Tuning a nanobody against an anti-anti-sigma factor

The target, an anti-anti-sigma factor from Bacillaceae: MSLTVNKKVKGKTLILKVKGVLDISTVHVIASYLKEIDHIETLIFDLSDLELIDSTGIGTILNAIYLSQEKHISN

The starting nanobody: QVKLEESGGGSVQTGGSLRLTCAASGRIDDDYIVGWFRQAPGKEREFVSGIVLINGVAGYADSVKGRFTISRDNAKNTVDLQMNSLKPEDTAIYYCAAFNTLDIDLRRGDNIYWGQGTQVTVSS

The two are predicted to dock like this:
């Protein structure tokens, strides 16, 4: 089970091209890039070469979507 | 924008089958993952199944593997969940969701579109 992630940053956009298997044994690779998004406004997951995903993999993508939700913002 | 509408819910006995349909009224082609989630009374909403639309890769929660099948119908612009061998523990409101993977705005929380939910009740 292997995962390859190619990272590209253009301005405030982070592009993660994901190849292979995104599951409980490989999600940590994605999580490490999510720690580095301090100045990123837009995230792109290119999943065209994804071979398999499980519930943990989907949860990792959802967590990236909810990063700003952890702040107490009234609007 | 994307609007989602679930259908196919209802009541069935243990061992029965239901087919849920998530119909979209906007474009949800290759830039989305479409998933089914469910929420039983007093519990948190939980992931059931999802499908990556660009290549058809599907994932399942352990509790439904082998019993549920998610599929996409490009002609109808729908994502279906075939639920076989239903158990009382599958009783919940089932929600369809679409989340954009190609333009996730990290400064806003509006990257997921949810349907209204459809009730599934499995009697013993």
């Amino acid at each position: 089970m292997s995962l390859t992630v190619n990272k590209k940053v253009k301005g405030k956009t982070l592009i993660l091209k994901v190849k292979g298997v995104l599951d409980i044994s490989t999600v940590h690779v994605i999580a490490s890039y999510l720690k580095e998004i301090d100045h990123i406004e837009t995230l792109i997951f290119d999943l065209s070469d994804l071979e398999l995903i499980d519930s943990t993999g989907i949860g990792t993508i959802l967590n990236a979507i909810y990063l700003s939700q952890e702040k107490h913002i009234s609007n | 924008q994307v609007k989602l509408e679930e259908s196919g819910g209802g009541s069935v006995q243990t061992g029965g089958s239901l087919r849920l349909t998530c119909a979209a009224s906007g474009r949800i082609d290759d830039d989305y993952i479409v998933g089914w989630f469910r929420q039983a009374p007093g519990k948190e909403r939980e992931f059931v199944s999802g499908i990556v639309l660009i290549n058809g890769v599907a994932g399942y929660a352990d509790s439904v593997k082998g019993r549920f099948t998610i599929s996409r119908d490009n002609a109808k612009n729908t994502v279906d969940l075939q639920m076989n061998s239903l158990k009382p523990e599958d009783t919940a409101i089932y929600y369809c969701a679409a989340f954009n993977t190609l333009d996730i705005d990290l400064r806003r929380g509006d990257n997921i579109y949810w349907g209204q939910g459809t009730q599934v009740t499995v009697s013993s």

The site combines a target strand around Leu43 and Phe45, the loop following it, and a helix carrying Ile58, Leu62 and Ile65. The nanobody's CDR3 pairs with the strand and reaches the helix, CDR2 meets the loop, and CDR1 and the framework add hydrophobic contacts.

All structures and outcomes here come from computer prediction, not experiments. Numbering is sequential along each chain. Replacements are always in the binder, and each step is compared with the parent sequence, the best design so far.

Problem: Ile54 in CDR2 rests against target Leu47 and Ser48. What does Ile54Val do?

Solution: Predicted binding is essentially unchanged, and the parent sequence stays. Valine reaches the same residues, so the extra carbon seems dispensable.

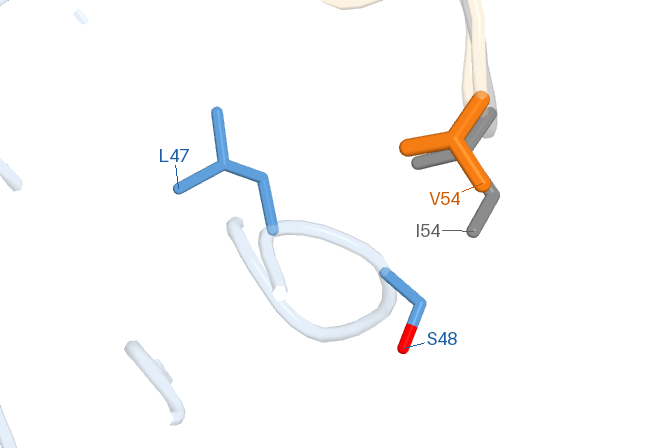
Ile54Val beside target Leu47 and Ser48, with the old side chain gray, the new one orange and target residues blue. In every panel, a dashed line is a polar contact in that particular model; the text goes by what most predictions agree on, which may be fewer bonds.

Problem: Binder Val57 touches target Glu51 to Ile53, Thr101 pairs with the Phe45 backbone, Leu106 lies against Ile37, Ile40, Glu41 and Leu43, and Ile112 meets Ile65 and Tyr66. How does Val57Glu + Thr101Phe + Leu106Tyr + Ile112Met fare?

Solution: Predicted affinity falls sharply, and the set is dropped. No reliable binding arrangement emerges, so contacts cannot identify a cause.

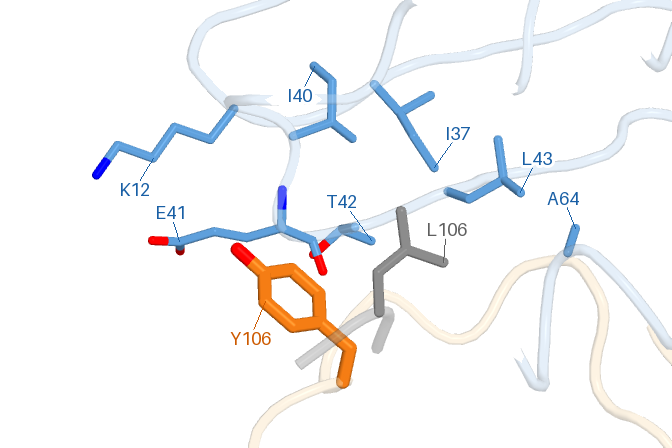
Leu106Tyr overlaid on the parent's pose, near target Ile37, Ile40 and Leu43.

Problem: Phe99 in CDR3 contacts Leu62 and Ile65 on the target helix. What comes of Phe99Trp?

Solution: It is predicted to strengthen binding and joins the parent sequence. Tryptophan keeps those contacts and adds Ile58, probably because its larger ring covers more of the hydrophobic helix face. Binder Thr101 also gains a hydrogen bond to the target's Phe45 backbone.

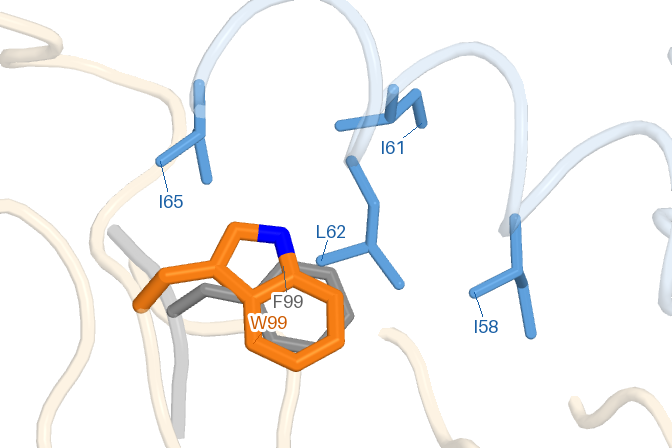
Phe99Trp with target Ile58, Leu62 and Ile65.

Problem: Thr101 in CDR3 now bonds to target Phe45 through both backbone and side chain. What about Thr101Trp?

Solution: Predicted binding is greatly reduced, so threonine stays. Tryptophan retains the backbone pairing and touches Phe45, Asp46 and Leu47, but loses the side-chain bond. Despite the added contacts, a bulky ring may fit poorly where the backbones meet.

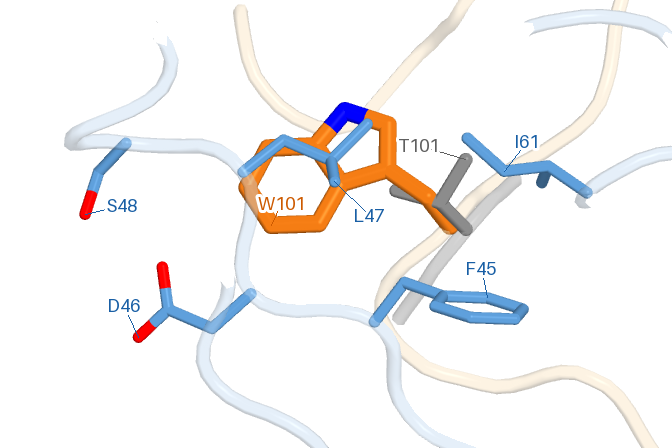
Thr101Trp with target Phe45, Asp46 and Leu47.

Problem: In CDR3, Leu102 touches target Ile44, Asp105 grazes Glu41 and Ser68, Arg107 forms a salt bridge with Glu41, and Asn111 contacts Ile65 and bonds to Ser68. What follows from Leu102Arg + Asp105Arg + Arg107Gly + Asn111Gln?

Solution: Predicted affinity rises, and all four are carried forward. Arg102 still lies along Ile44 and adds a salt bridge to Asp46, while the other three make only faint contact. The new bridge may help, as may removing a negative charge near Glu41, but no replacement is tested alone.

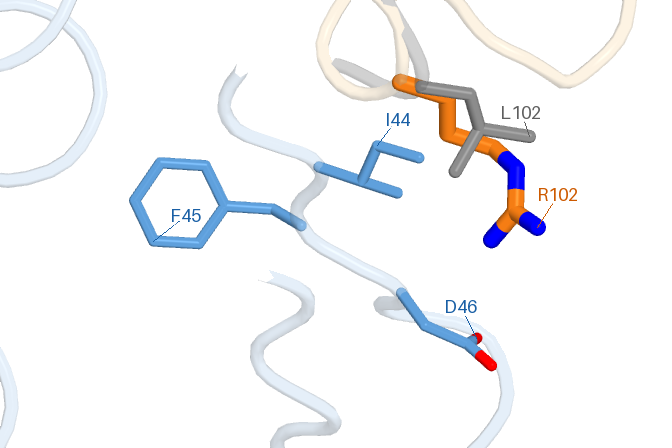
Leu102Arg with target Ile44 and Asp46.

Problem: Binder Ile54 touches target Ser48, Arg102 bridges to Asp46, Leu106 nestles against Ile37, Ile40 and Glu41, and Gly107 skims Ser68. What does Ile54Trp + Arg102His + Leu106Val + Gly107Thr bring?

Solution: The set is predicted to diminish binding greatly and is discarded. The nanobody docks differently, the salt bridge disappears, and Val106 pairs with Leu43 instead of Glu41. The altered strand pairing may be costly, though its cause is unclear.

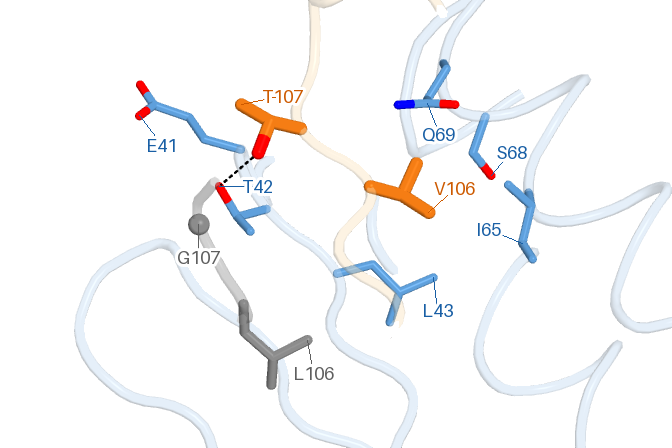
Leu106Val + Gly107Thr near target Glu41, Thr42 and Leu43, with the old binder overlaid on the new pose.

Problem: Binder Gly50 and Gly109 just brush target Ile58 and Ser68, respectively. Thr101 pairs with Phe45, and Ile104 pairs with Leu43 while touching Phe45, Ala64 and Ile65. How does Gly50Met + Thr101Asn + Ile104Val + Gly109Glu do?

Solution: Predicted affinity falls steeply, leaving the parent sequence in place. Met50 meets Ile58 and Asn101 adds a hydrogen bond, but Val104 loses Phe45 and Ala64. Thinner packing between strand and helix is one possible cause among several.

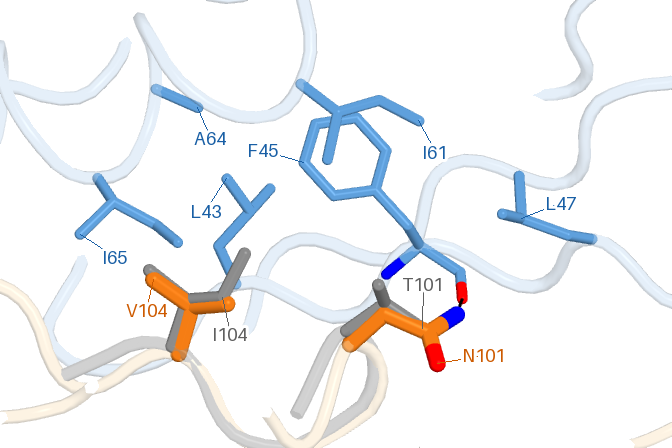
Ile104Val + Thr101Asn with target Leu43, Phe45 and Ile65.

Problem: Binder Thr101 and Leu106 pair with the target backbone at Phe45 and Glu41, Gly107 skims Ser68, and Arg108's backbone bonds to Ser68. What about Thr101Tyr + Leu106Asp + Gly107Ser + Arg108His?

Solution: Predicted binding is severely reduced, and none is kept. The complex cannot be placed with confidence. An aspartate beside target Ile37, Ile40 and Glu41 looks unfavorable, as does another ring at 101, but both explanations are guesses.

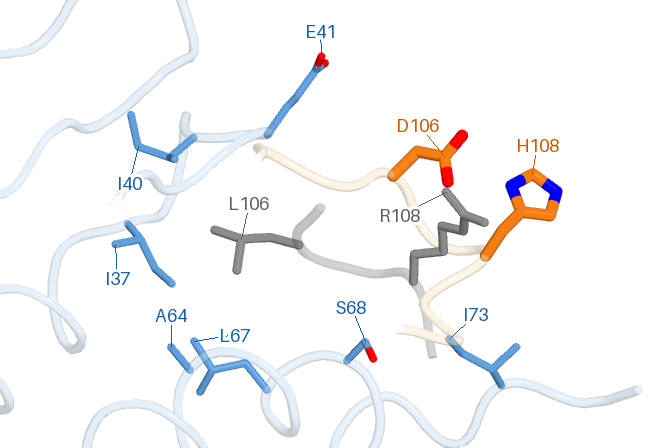
Leu106Asp + Arg108His overlaid on the parent's pose, near target Ile37, Ile40 and Ser68.

Problem: Ile112 in CDR3 leans on target Ile65 and Tyr66. What happens with Ile112Trp?

Solution: It is predicted to weaken binding greatly and is set aside. Tryptophan holds only Ile65, and binder Trp99 loses target Ile58, suggesting that the ring disturbs neighboring packing.

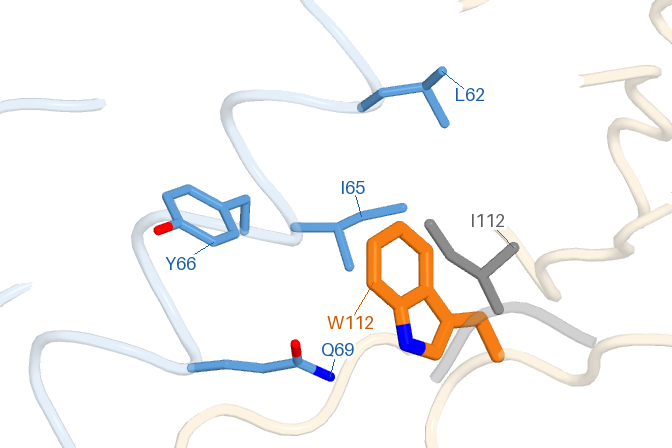
Ile112Trp with target Ile65 and Tyr66.

Problem: At the same contact with target Ile65 and Tyr66, what does Ile112Thr do?

Solution: Predicted affinity falls a long way, so isoleucine remains. Threonine only grazes Tyr66 and Gln69, and binder Trp99 again loses Ile58. It is probably too small and polar for this patch.

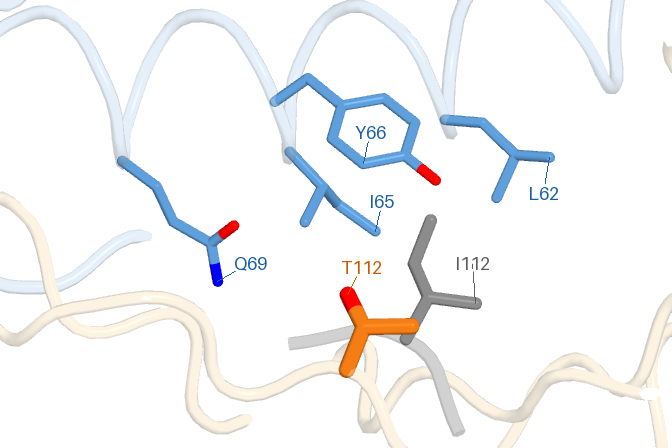
Ile112Thr with target Ile65, Tyr66 and Gln69.

Problem: Val57 in CDR2 lies along the target loop from Leu50 to Ile53. How does Val57Lys fare?

Solution: Predicted binding is about the same, and valine stays. Lysine touches only Glu51, while binder Val52 picks up Ile53, which may offset the lost contacts.

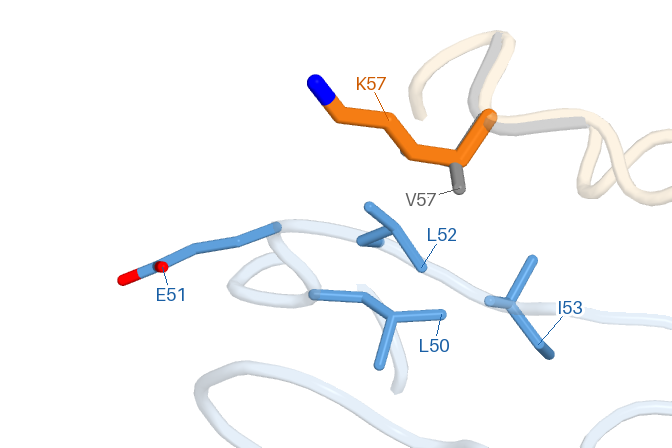
Val57Lys with target Leu50, Glu51, Leu52 and Ile53.

Problem: Binder Ile112 still meets target Ile65 and Tyr66. What about Ile112Leu?

Solution: Predicted affinity holds roughly level, and the parent sequence stands. Leucine contacts Leu62 instead. Taken with tryptophan and threonine, this suggests that a medium-sized aliphatic side chain matters more than its exact partners.

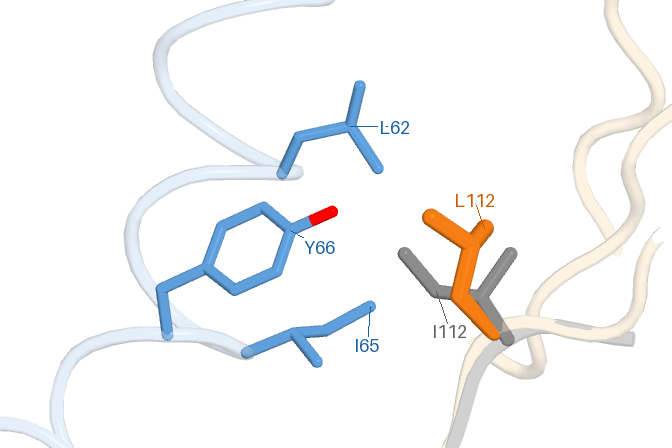
Ile112Leu with target Leu62, Ile65 and Tyr66.

Problem: Ile104 in CDR3 sits among target Leu43, Phe45, Ala64 and Ile65. What follows from Ile104Thr?

Solution: It is predicted to diminish binding sharply and is not kept. Threonine preserves the backbone pairing and adds a hydrogen bond to Leu43, but packs only against Ile65. That bond apparently cannot replace the hydrophobic filling.

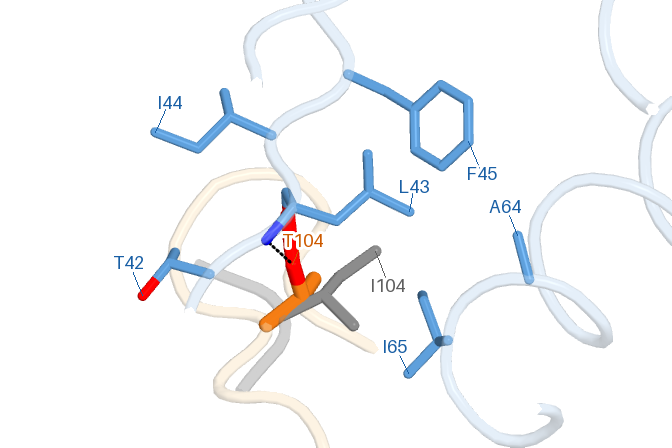
Ile104Thr with target Leu43, Phe45, Ala64 and Ile65.

Problem: Gly50 in CDR2 is at the edge of contact with target Ile58. What does Gly50Ala do?

Solution: Predicted binding is practically unchanged, so glycine stays. The methyl group reaches Ile58 but perhaps buries too little surface to matter.

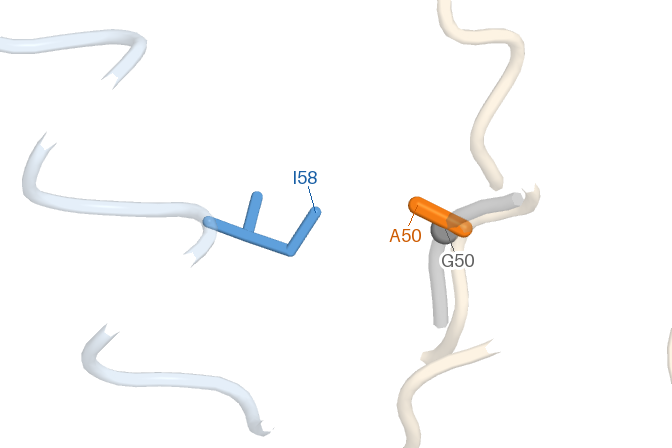
Gly50Ala with target Ile58.

Problem: Arg105 in CDR3 lightly brushes target Glu41 and Thr42. How does Arg105Gln do?

Solution: Predicted affinity hardly moves, and arginine remains. Glutamine hydrogen-bonds to Thr42, and a positive charge seems unnecessary here.

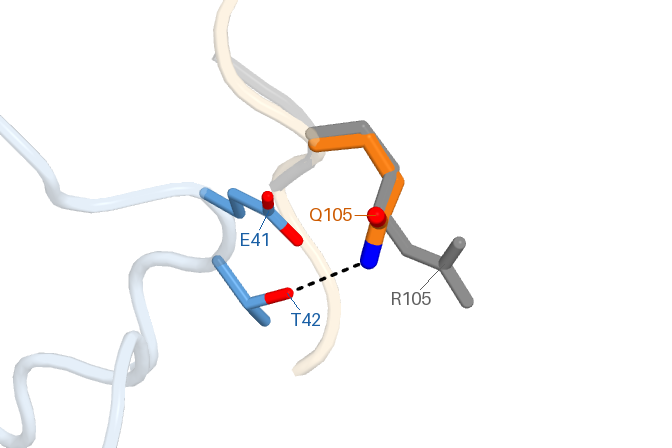
Arg105Gln with target Glu41 and Thr42.

Problem: Gly109 in CDR3 makes only glancing contact with target Ser68. What comes of Gly109Pro?

Solution: It is predicted to boost binding and enters the parent sequence. Proline itself just skims Gln69, but binder Arg105 now rests on Thr42 and Gln111's backbone bonds to Gln69, while Arg108 loses its bond to Ser68. Proline's restricted backbone may steady a favorable loop shape.

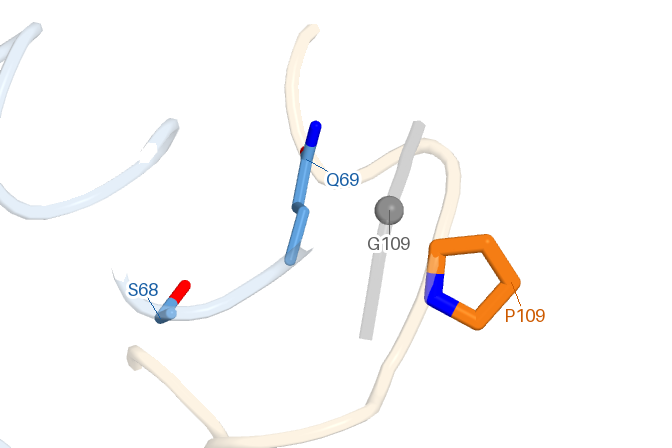
Gly109Pro with target Ser68 and Gln69.

Problem: Binder Ile104 pairs with the backbone of target Leu43 and also touches Phe45 and Ile65. What about Ile104Pro?

Solution: Predicted binding is drastically reduced, so isoleucine stays. The pose shifts, and proline finds no stable contact. It lacks the backbone NH used in strand pairing, which likely compounds the lost packing.

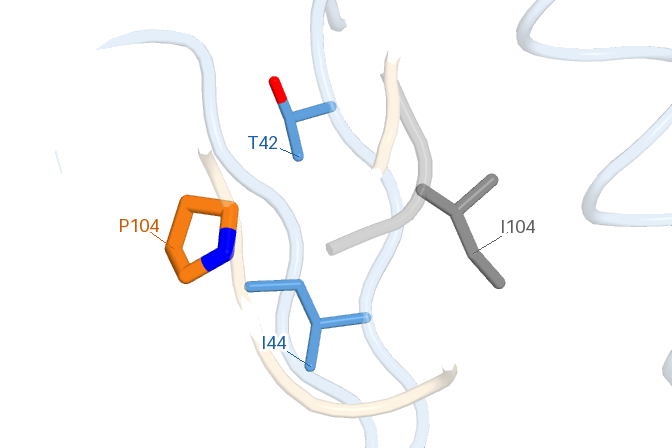
Ile104Pro near target Thr42 and Ile44, with the old binder overlaid on the new pose.

Problem: Binder Ile54 touches target Ser48, Arg102 engages Ile44 and Asp46, Asp103 grazes Thr42 and Leu43, and Ile104 contacts Leu43, Phe45 and Ile65. What does Ile54Ser + Arg102Thr + Asp103Glu + Ile104Tyr bring?

Solution: The set is predicted to weaken binding heavily and is dropped. The Asp46 salt bridge goes, Tyr104 misses Phe45, and binder Gln111 loses its bonds to Ser68 and Gln69. Any of these could contribute.

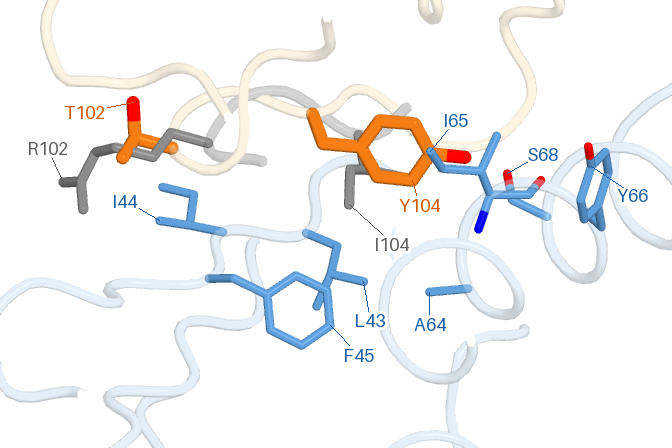
Ile104Tyr + Arg102Thr with target Leu43, Ile44, Phe45 and Ile65.

The best design carries Phe99Trp + Leu102Arg + Asp105Arg + Arg107Gly + Gly109Pro + Asn111Gln. Its modelled interface is confident, and predicted binding is greatly improved over the start.

The final sequence: QVKLEESGGGSVQTGGSLRLTCAASGRIDDDYIVGWFRQAPGKEREFVSGIVLINGVAGYADSVKGRFTISRDNAKNTVDLQMNSLKPEDTAIYYCAAWNTRDIRLGRPDQIYWGQGTQVTVSS

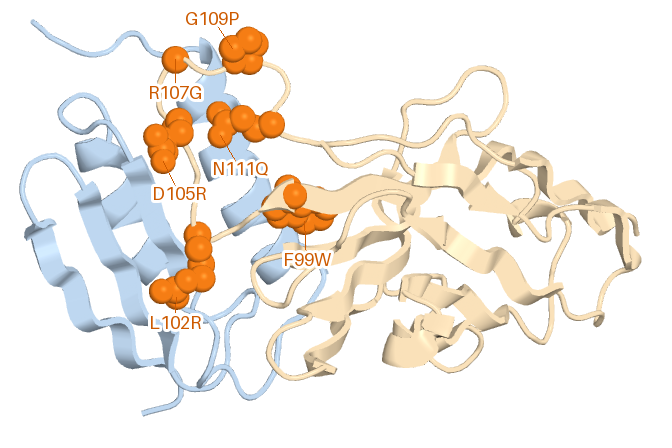
The final complex, with the target pale blue, the binder pale orange and side chains that differ from the start as orange spheres.

The predictions favor a CDR3 whose backbone at 101, 104 and 106 pairs with target Phe45, Leu43 and Glu41, backed by well-fitted hydrophobic side chains. That means tryptophan at 99 across the helix, isoleucine at 104 between strand and helix, and isoleucine or leucine at 112. Threonine suits 101, and proline suits 109. Arg102 facing target Asp46 and Leu106 beside target Ile37 and Ile40 also look useful, though the evidence comes only from combined replacements.

Binder positions 50, 54, 57 and 105 tolerate the single replacements tried, without predicted gain. The predictions argue against bulky rings at 101 or 112, a small polar residue at 104 or 112, and proline within the paired strand.